Scientist: The target is a glutathione S-transferase domain-containing protein from Nostocales, and the binder is a nanobody. The site poses a mixed problem. One helix carries acidic E70, D73 and E74 beside greasy L67 and aromatic Y71. Next to it, G59, T60 and I62 lie on strands, with D58, W63 and D64 in loops. A binder has to answer negative charge, cover nonpolar surface and satisfy exposed backbone, all at once. These are the sequences, each numbered from its first residue.

Target: MNRTLYYHQQSNFLLKIRILLAEKNLDCELFEINLANKPPEFIKISPIGQVPVFVDEDGTVIWDSTLIAEYLDETYPQRSLLPKRFPHTA
Starting nanobody: QVQLQESGGGLVQAGGSLRLSCAASGSTFRIFYTGWYRQAPGKEREFVAGIFRRGRERYADSVKGRFTISRDNDTVYLQMNSLKPEDTAVYYCAAILRGRVYDIDGGFYWGQGTQVTVSS

Colleague: Everything we say about structure and binding here comes from computation, not from experiment, so whether any of these designs really binds is unknown. In the starting model, CDR2 arginines R54, R56 and R58 face the target's E70 and E74. F32, Y33 and F52 cover the helix, and CDR3 runs beside the strands, where the backbone of G99 hydrogen-bonds to T60.

Scientist: Start with CDR3. What does G99H/G106W do?

Colleague: It is predicted to impair binding, so the starting nanobody remains the working design. G99 gives up its bare backbone position for an imidazole ring, while G106, which had no steady target contact, becomes a large indole. The model finds no placement of either new side chain that can be trusted. Added bulk may be the trouble, but the pair can't say which mutation matters.

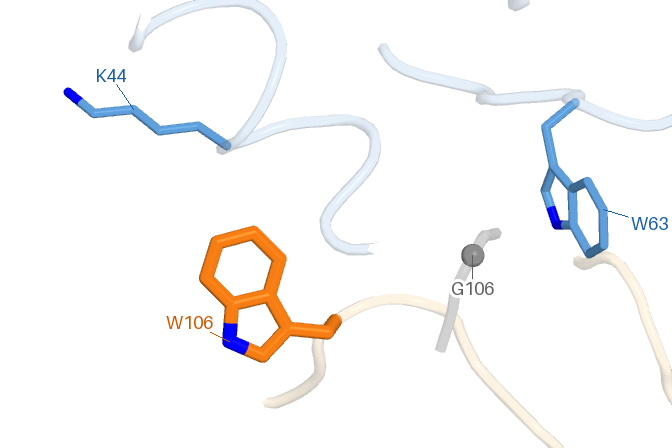
Close-up of G106W, with the variant laid onto the earlier design's pose, near target K44 and W63; the old side chain is gray, the new one orange and the target's residues blue. The close-ups each come from a single predicted structure, whose polar contacts are dashed; the text goes by what most predictions agree on, which may be fewer bonds.

Scientist: And G99T by itself?

Colleague: This single mutation is also predicted to impair binding, and the working design stands. G99 sits in CDR3 with its backbone hydrogen-bonded to the target's T60, and with threonine there that contact can no longer be read with confidence. The likely inference is that even a modest side chain is unwelcome where glycine has none.

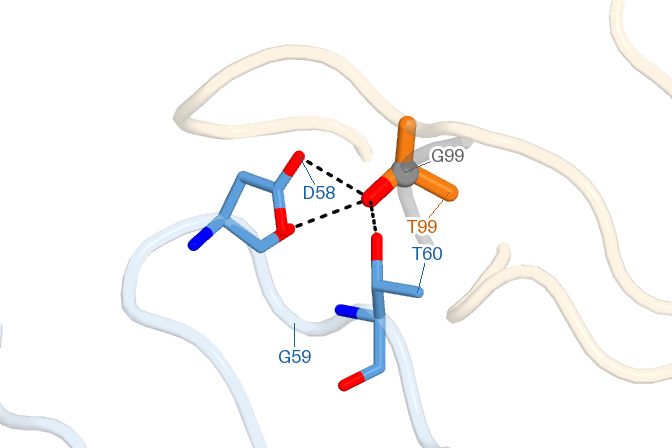
Close-up of G99T near target D58, G59 and T60.

Scientist: Next door is R98. What happens with R98K, which keeps the positive charge?

Colleague: Binding is predicted to stay about the same, so R98 is kept. The arginine hydrogen-bonds to the target's T75; the lysine lies against Y71 instead. Elsewhere, R58 trades its salt bridge with E70 for one with D64, and Y37 loses its hydrogen bond to D64. Retained charge may be why the swap is tolerated.

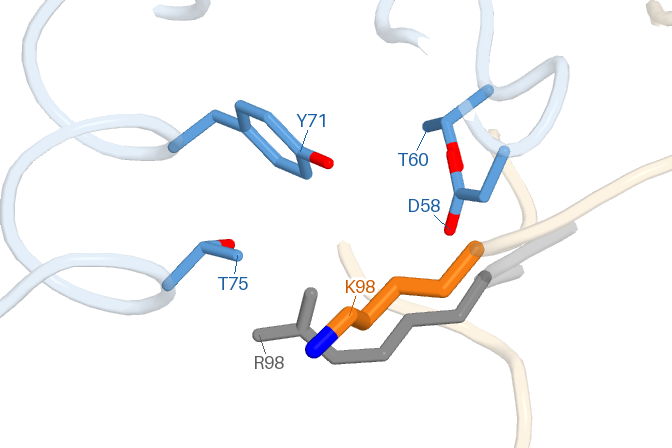
Close-up of R98K near target D58, T60, Y71 and T75.

Scientist: In CDR1, Y33 rests on the target's L67. What about Y33H?

Colleague: It is predicted to make little difference to binding, and the working design is unchanged. H33 still covers L67, though I96 in CDR3 loses its contact with I62. A smaller aromatic ring apparently does much the same job here.

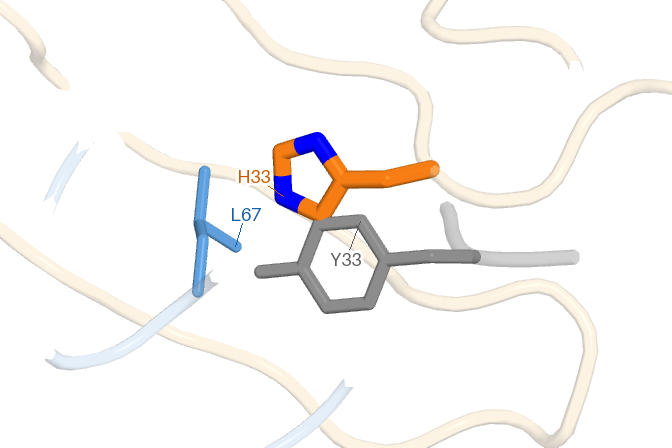
Close-up of Y33H near target L67.

Scientist: F108, late in CDR3, has no steady contact with the target. Does F108M change that?

Colleague: The contact changes, but predicted binding hardly does, so F108 stays. M108 reaches the target's W63, a sensible nonpolar pairing. Meanwhile F32 loses E74 and Y37 loses its hydrogen bond to D64, which may offset the gain.

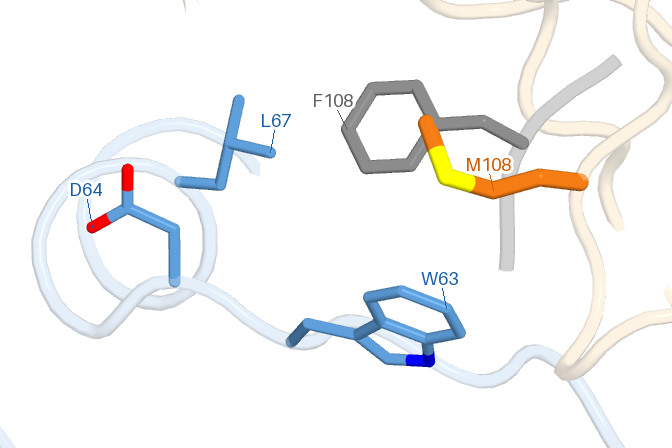
Close-up of F108M near target W63, D64 and L67.

Scientist: Then R98N/G99L, which changes two neighbors together?

Colleague: That design is predicted to impair binding and is not carried forward. R98 had its hydrogen bond to T75 and G99 its backbone bond to T60; neither replacement is placed reliably. Asparagine removes a positive charge and leucine adds a branched side chain at the glycine position. Either could hurt, and the pair doesn't separate them.

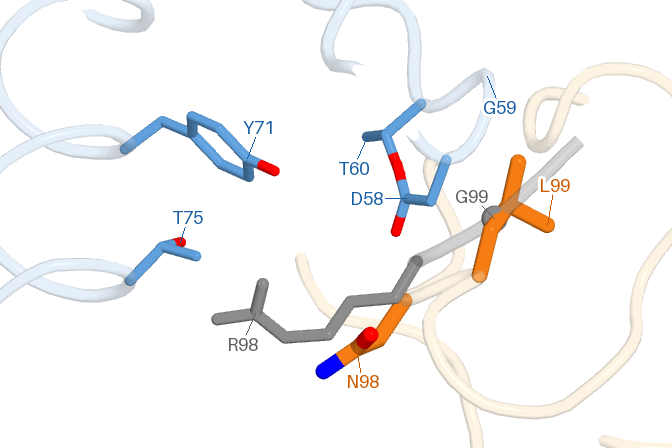
Close-up of G99L and R98N near target D58, G59, T60, Y71 and T75.

Scientist: One residue back, what does L97W do?

Colleague: It is predicted to impair binding, leaving the working design as it was. L97 only brushes the target's T60, so little direct contact was at stake. No dependable position emerges for the tryptophan; its size may disturb the loop, but the contacts don't show how.

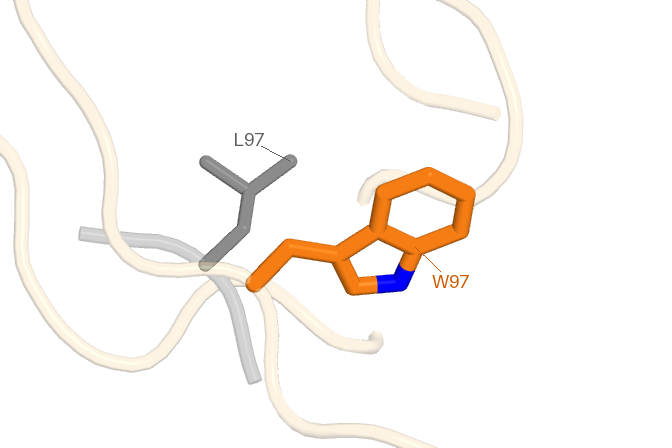
Close-up of L97W, with no target residue close enough to be drawn.

Scientist: How about R58T/G99P, spanning CDR2 and CDR3?

Colleague: Again binding is predicted to suffer, and both original residues are kept. R58 lies along the target's E70 and forms a salt bridge with it, which uncharged threonine can't do. Proline, for its part, stiffens the backbone at position 99. Both are plausible costs, but their shares are unknown, and the modelled pose is too uncertain to help.

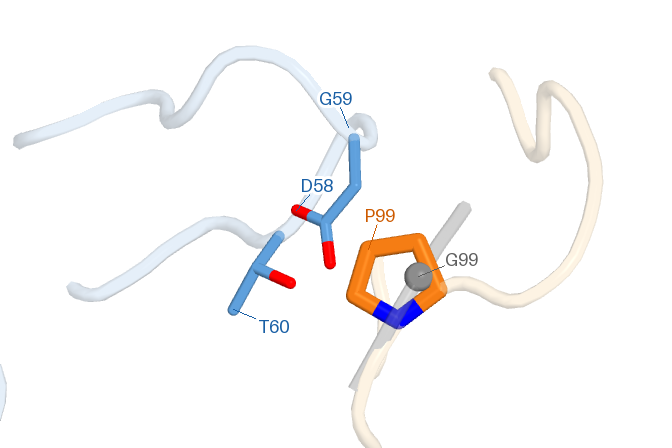
Close-up of G99P, with the variant laid onto the earlier design's pose, near target D58, G59 and T60.

Scientist: R56 faces the same acidic helix. What does R56D do?

Colleague: The reversal of charge is predicted to impair binding, so R56 remains. The arginine makes salt bridges with E70 and E74. Aspartate would put negative beside negative, and repulsion is the natural inference, although the new pose isn't reliable enough to show it.

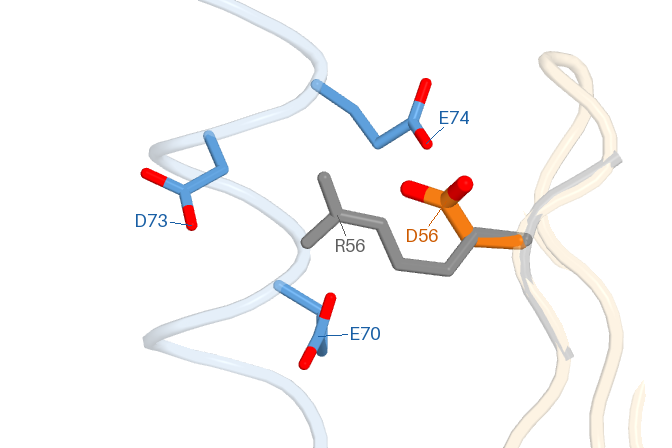
Close-up of R56D, with the variant laid onto the earlier design's pose, near target E70, D73 and E74.

Scientist: And R54S, which also removes an arginine from CDR2?

Colleague: Here predicted binding is about unchanged, and the working design stays put. R54 has a salt bridge with E74 and a side-chain hydrogen bond to that residue's backbone; S54 touches nothing steadily. Perhaps the remaining arginines supply enough positive charge.

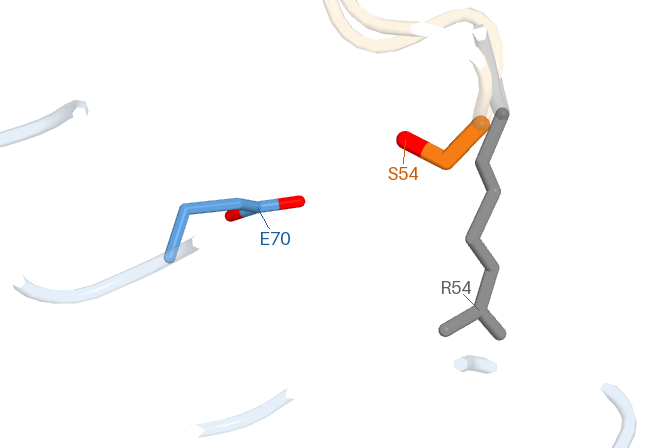
Close-up of R54S, with the old binder laid onto the new pose, near target E70.

Scientist: What about F29S/V101R, one mutation in CDR1 and one in CDR3?

Colleague: Together they are predicted to have almost no effect on binding, so neither is kept. F29 and V101 lack steady target contacts; S29 still does, and R101 merely grazes G59. R58 gains a salt bridge with D64, while Y37 loses its hydrogen bond there and R100 its backbone pairing with D58. Opposing effects could be hidden in the pair.

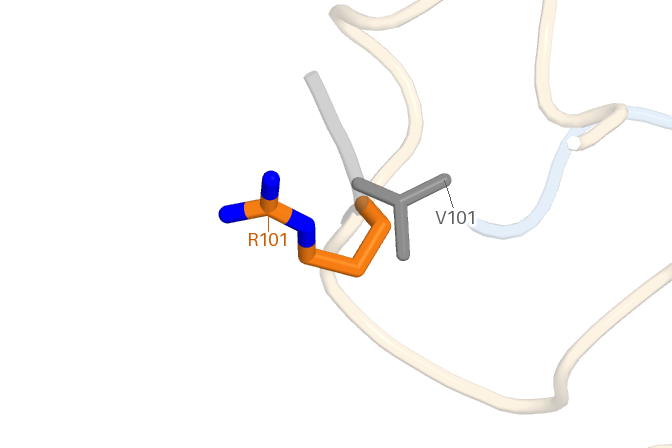
Close-up of V101R, with no target residue close enough to be drawn.

Scientist: That brings up R100 itself. What does R100G do?

Colleague: It is predicted to improve binding, and it becomes the working design. R100 paired backbone to backbone with the target's D58; G100 pairs that way with G59. V101 now pairs with G59 too and covers M1, while R58 reaches L67. F32 loses E74 and R98 loses T75. Glycine's freedom may let the loop follow the strand more closely.

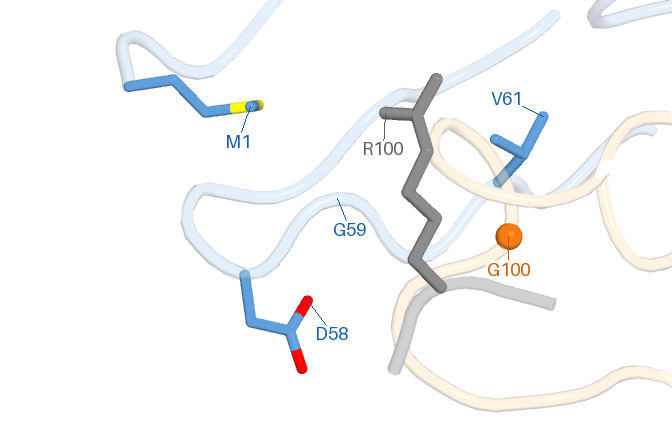
Close-up of R100G near target M1, D58, G59 and V61.

Scientist: On that new background, what about Y33R/Y102H?

Colleague: This design is predicted to impair binding, so R100G alone goes forward. R33 still covers L67 and adds a salt bridge with E70, but R54 loses its salt bridge and hydrogen bond with E74, and F52 loses Y71. H102 drops Y102's slight contacts with M1, D58 and G59. One inference is that crowded arginines compete for the same acidic patch, though Y102H may share the blame.

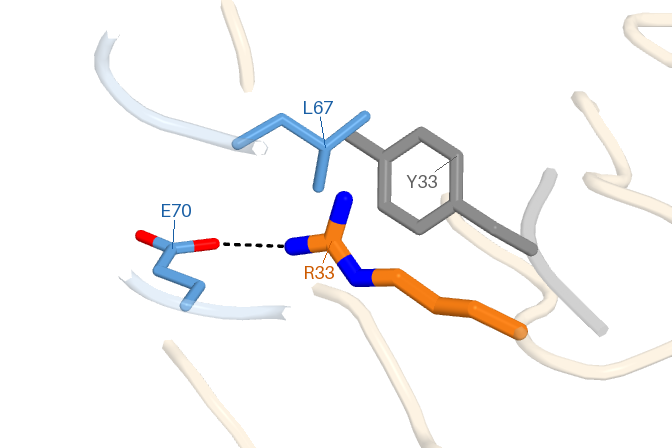
Close-up of Y33R near target L67 and E70.

Scientist: Now V101Y/F108N, both in CDR3?

Colleague: The pair is predicted to improve binding and is carried forward. V101 covered M1 and G59; Y101 keeps both, adds I45 and V55, and gains a backbone hydrogen bond to K44. F108 had rested on W63, whereas N108 rests on P47. G99 loses its bond to T60. The larger aromatic side chain plausibly covers more nonpolar surface, but N108's share is unresolved.

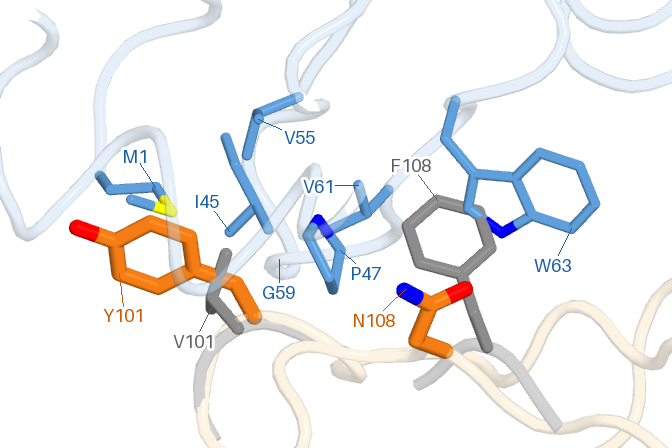
Close-up of V101Y and F108N near target M1, I45, P47, V55, G59, V61 and W63.

Scientist: R53, in CDR2, makes no steady contact. What does R53S do?

Colleague: It is predicted to impair binding, so R53 stays. S53 has no steady contact either. F32 regains E74, R56 its salt bridge with E70 and G99 its bond to T60, while Y37 loses D64, R58 loses T66's backbone and Y101 loses K44. That mixed list doesn't explain the result.

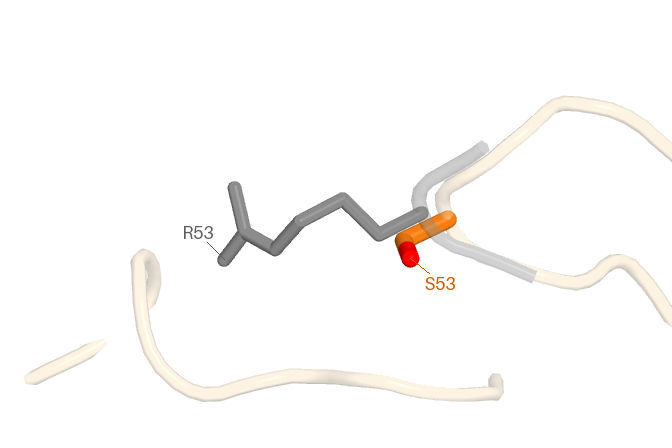
Close-up of R53S, with no target residue close enough to be drawn.

Scientist: And F29S, this time without a partner?

Colleague: On this background it is predicted to improve binding, and S29 joins the working design. Neither side chain touches the target steadily. The contacts regained by F32, R56 and G99 are the same ones that returned with R53S, so they can't account for the gain by themselves. The cause remains open.

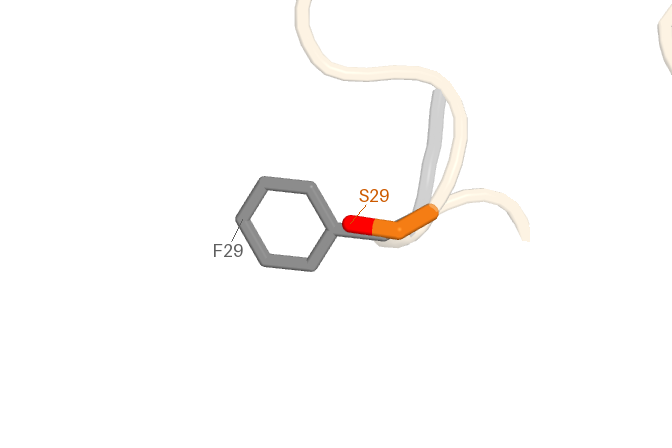
Close-up of F29S, with no target residue close enough to be drawn.

Scientist: What does E57I/D103P do?

Colleague: It is predicted to impair binding greatly, and the working design is retained. E57 had no target contact, nor does I57. D103's backbone hydrogen-bonded to K44; P103 only grazes it. Y37 also loses D64, and F52 loses Y71, despite new contacts from R58 to T66 and R98 to T75. Proline's rigidity is a reasonable suspect, but E57I came with it.

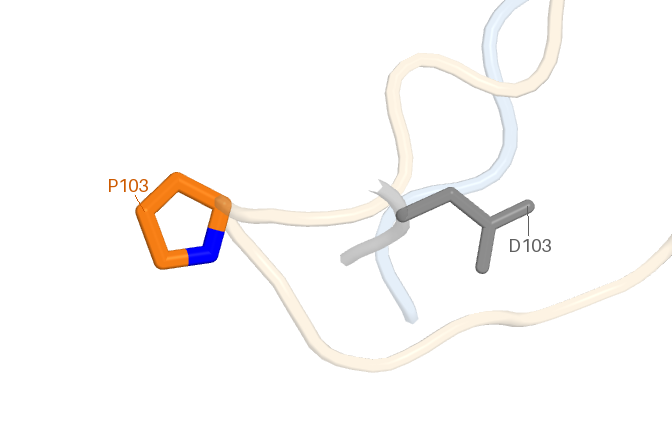
Close-up of D103P, with the old binder laid onto the new pose and no target residue close enough to be drawn.

Scientist: And F32W/D103P?

Colleague: Binding is predicted to be impaired here too, so F32 and D103 stay. W32 keeps Y71 and E74, adds I62 and E70, and hydrogen-bonds to E74. Yet D103's backbone bond to K44 is gone, Y37 loses W63 and D64, and F52 loses Y71. The richer contacts at position 32 evidently don't compensate, though the pair can't assign the cost.

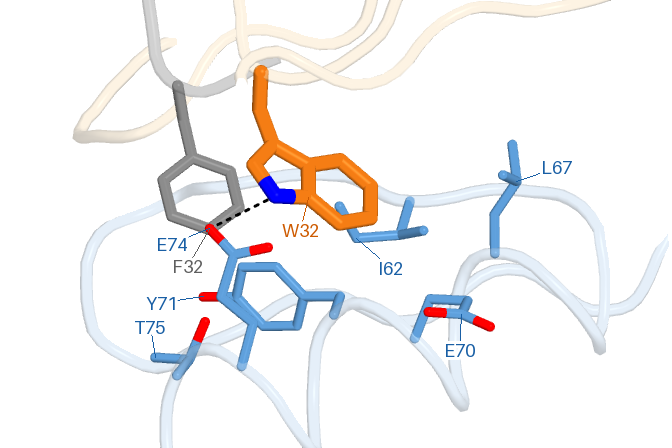
Close-up of F32W near target I62, L67, E70, Y71, E74 and T75.

Scientist: Which design is the overall best, then?

Colleague: The one carrying F29S/R100G/V101Y/F108N, predicted to bind far better than the start.

Final nanobody: QVQLQESGGGLVQAGGSLRLSCAASGSTSRIFYTGWYRQAPGKEREFVAGIFRRGRERYADSVKGRFTISRDNDTVYLQMNSLKPEDTAVYYCAAILRGGYYDIDGGNYWGQGTQVTVSS

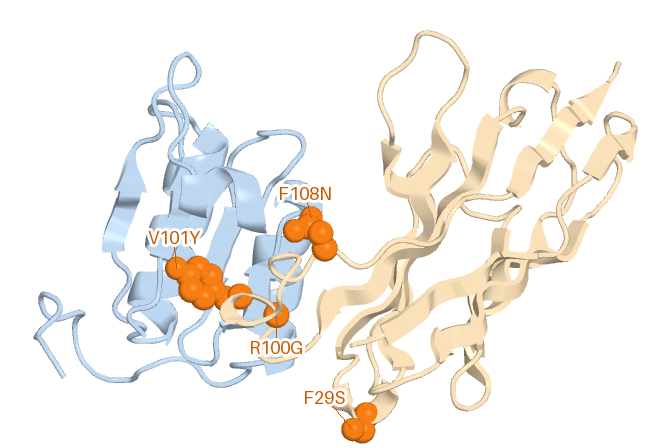
The whole final complex, with the target pale blue, the binder pale orange and the side chains that differ from the start shown as orange spheres.

Scientist: So what does this target want from a binder?

Colleague: The predictions favor positive charge facing E70 and E74. R56 is the clearest case, since reversing its charge alone is unfavorable. R58 also bonds with E70, but its only replacement came with G99P. R54 looks expendable, at least in the starting design, and R98 tolerates lysine. More arginine isn't automatically better, as Y33R/Y102H warns.

Along the strands, keep glycine at 99: threonine alone is unfavorable, and histidine, leucine and proline all appear in losing pairs. Glycine is also favored at 100, where the backbone pairs with G59. At 101, a broad aromatic suits the nonpolar surface around M1, I45 and V55, with the caveat that V101Y was tested only alongside F108N.

On the helix, keep aromatic F32 and F52 over Y71 and an aromatic at 33 over L67, where histidine serves about as well as tyrosine. Avoid tryptophan at 97, and be wary of proline at 103, present in two losing pairs. Finally, don't ignore residues that touch nothing: R53S is unfavorable and F29S favorable, and the contacts explain neither.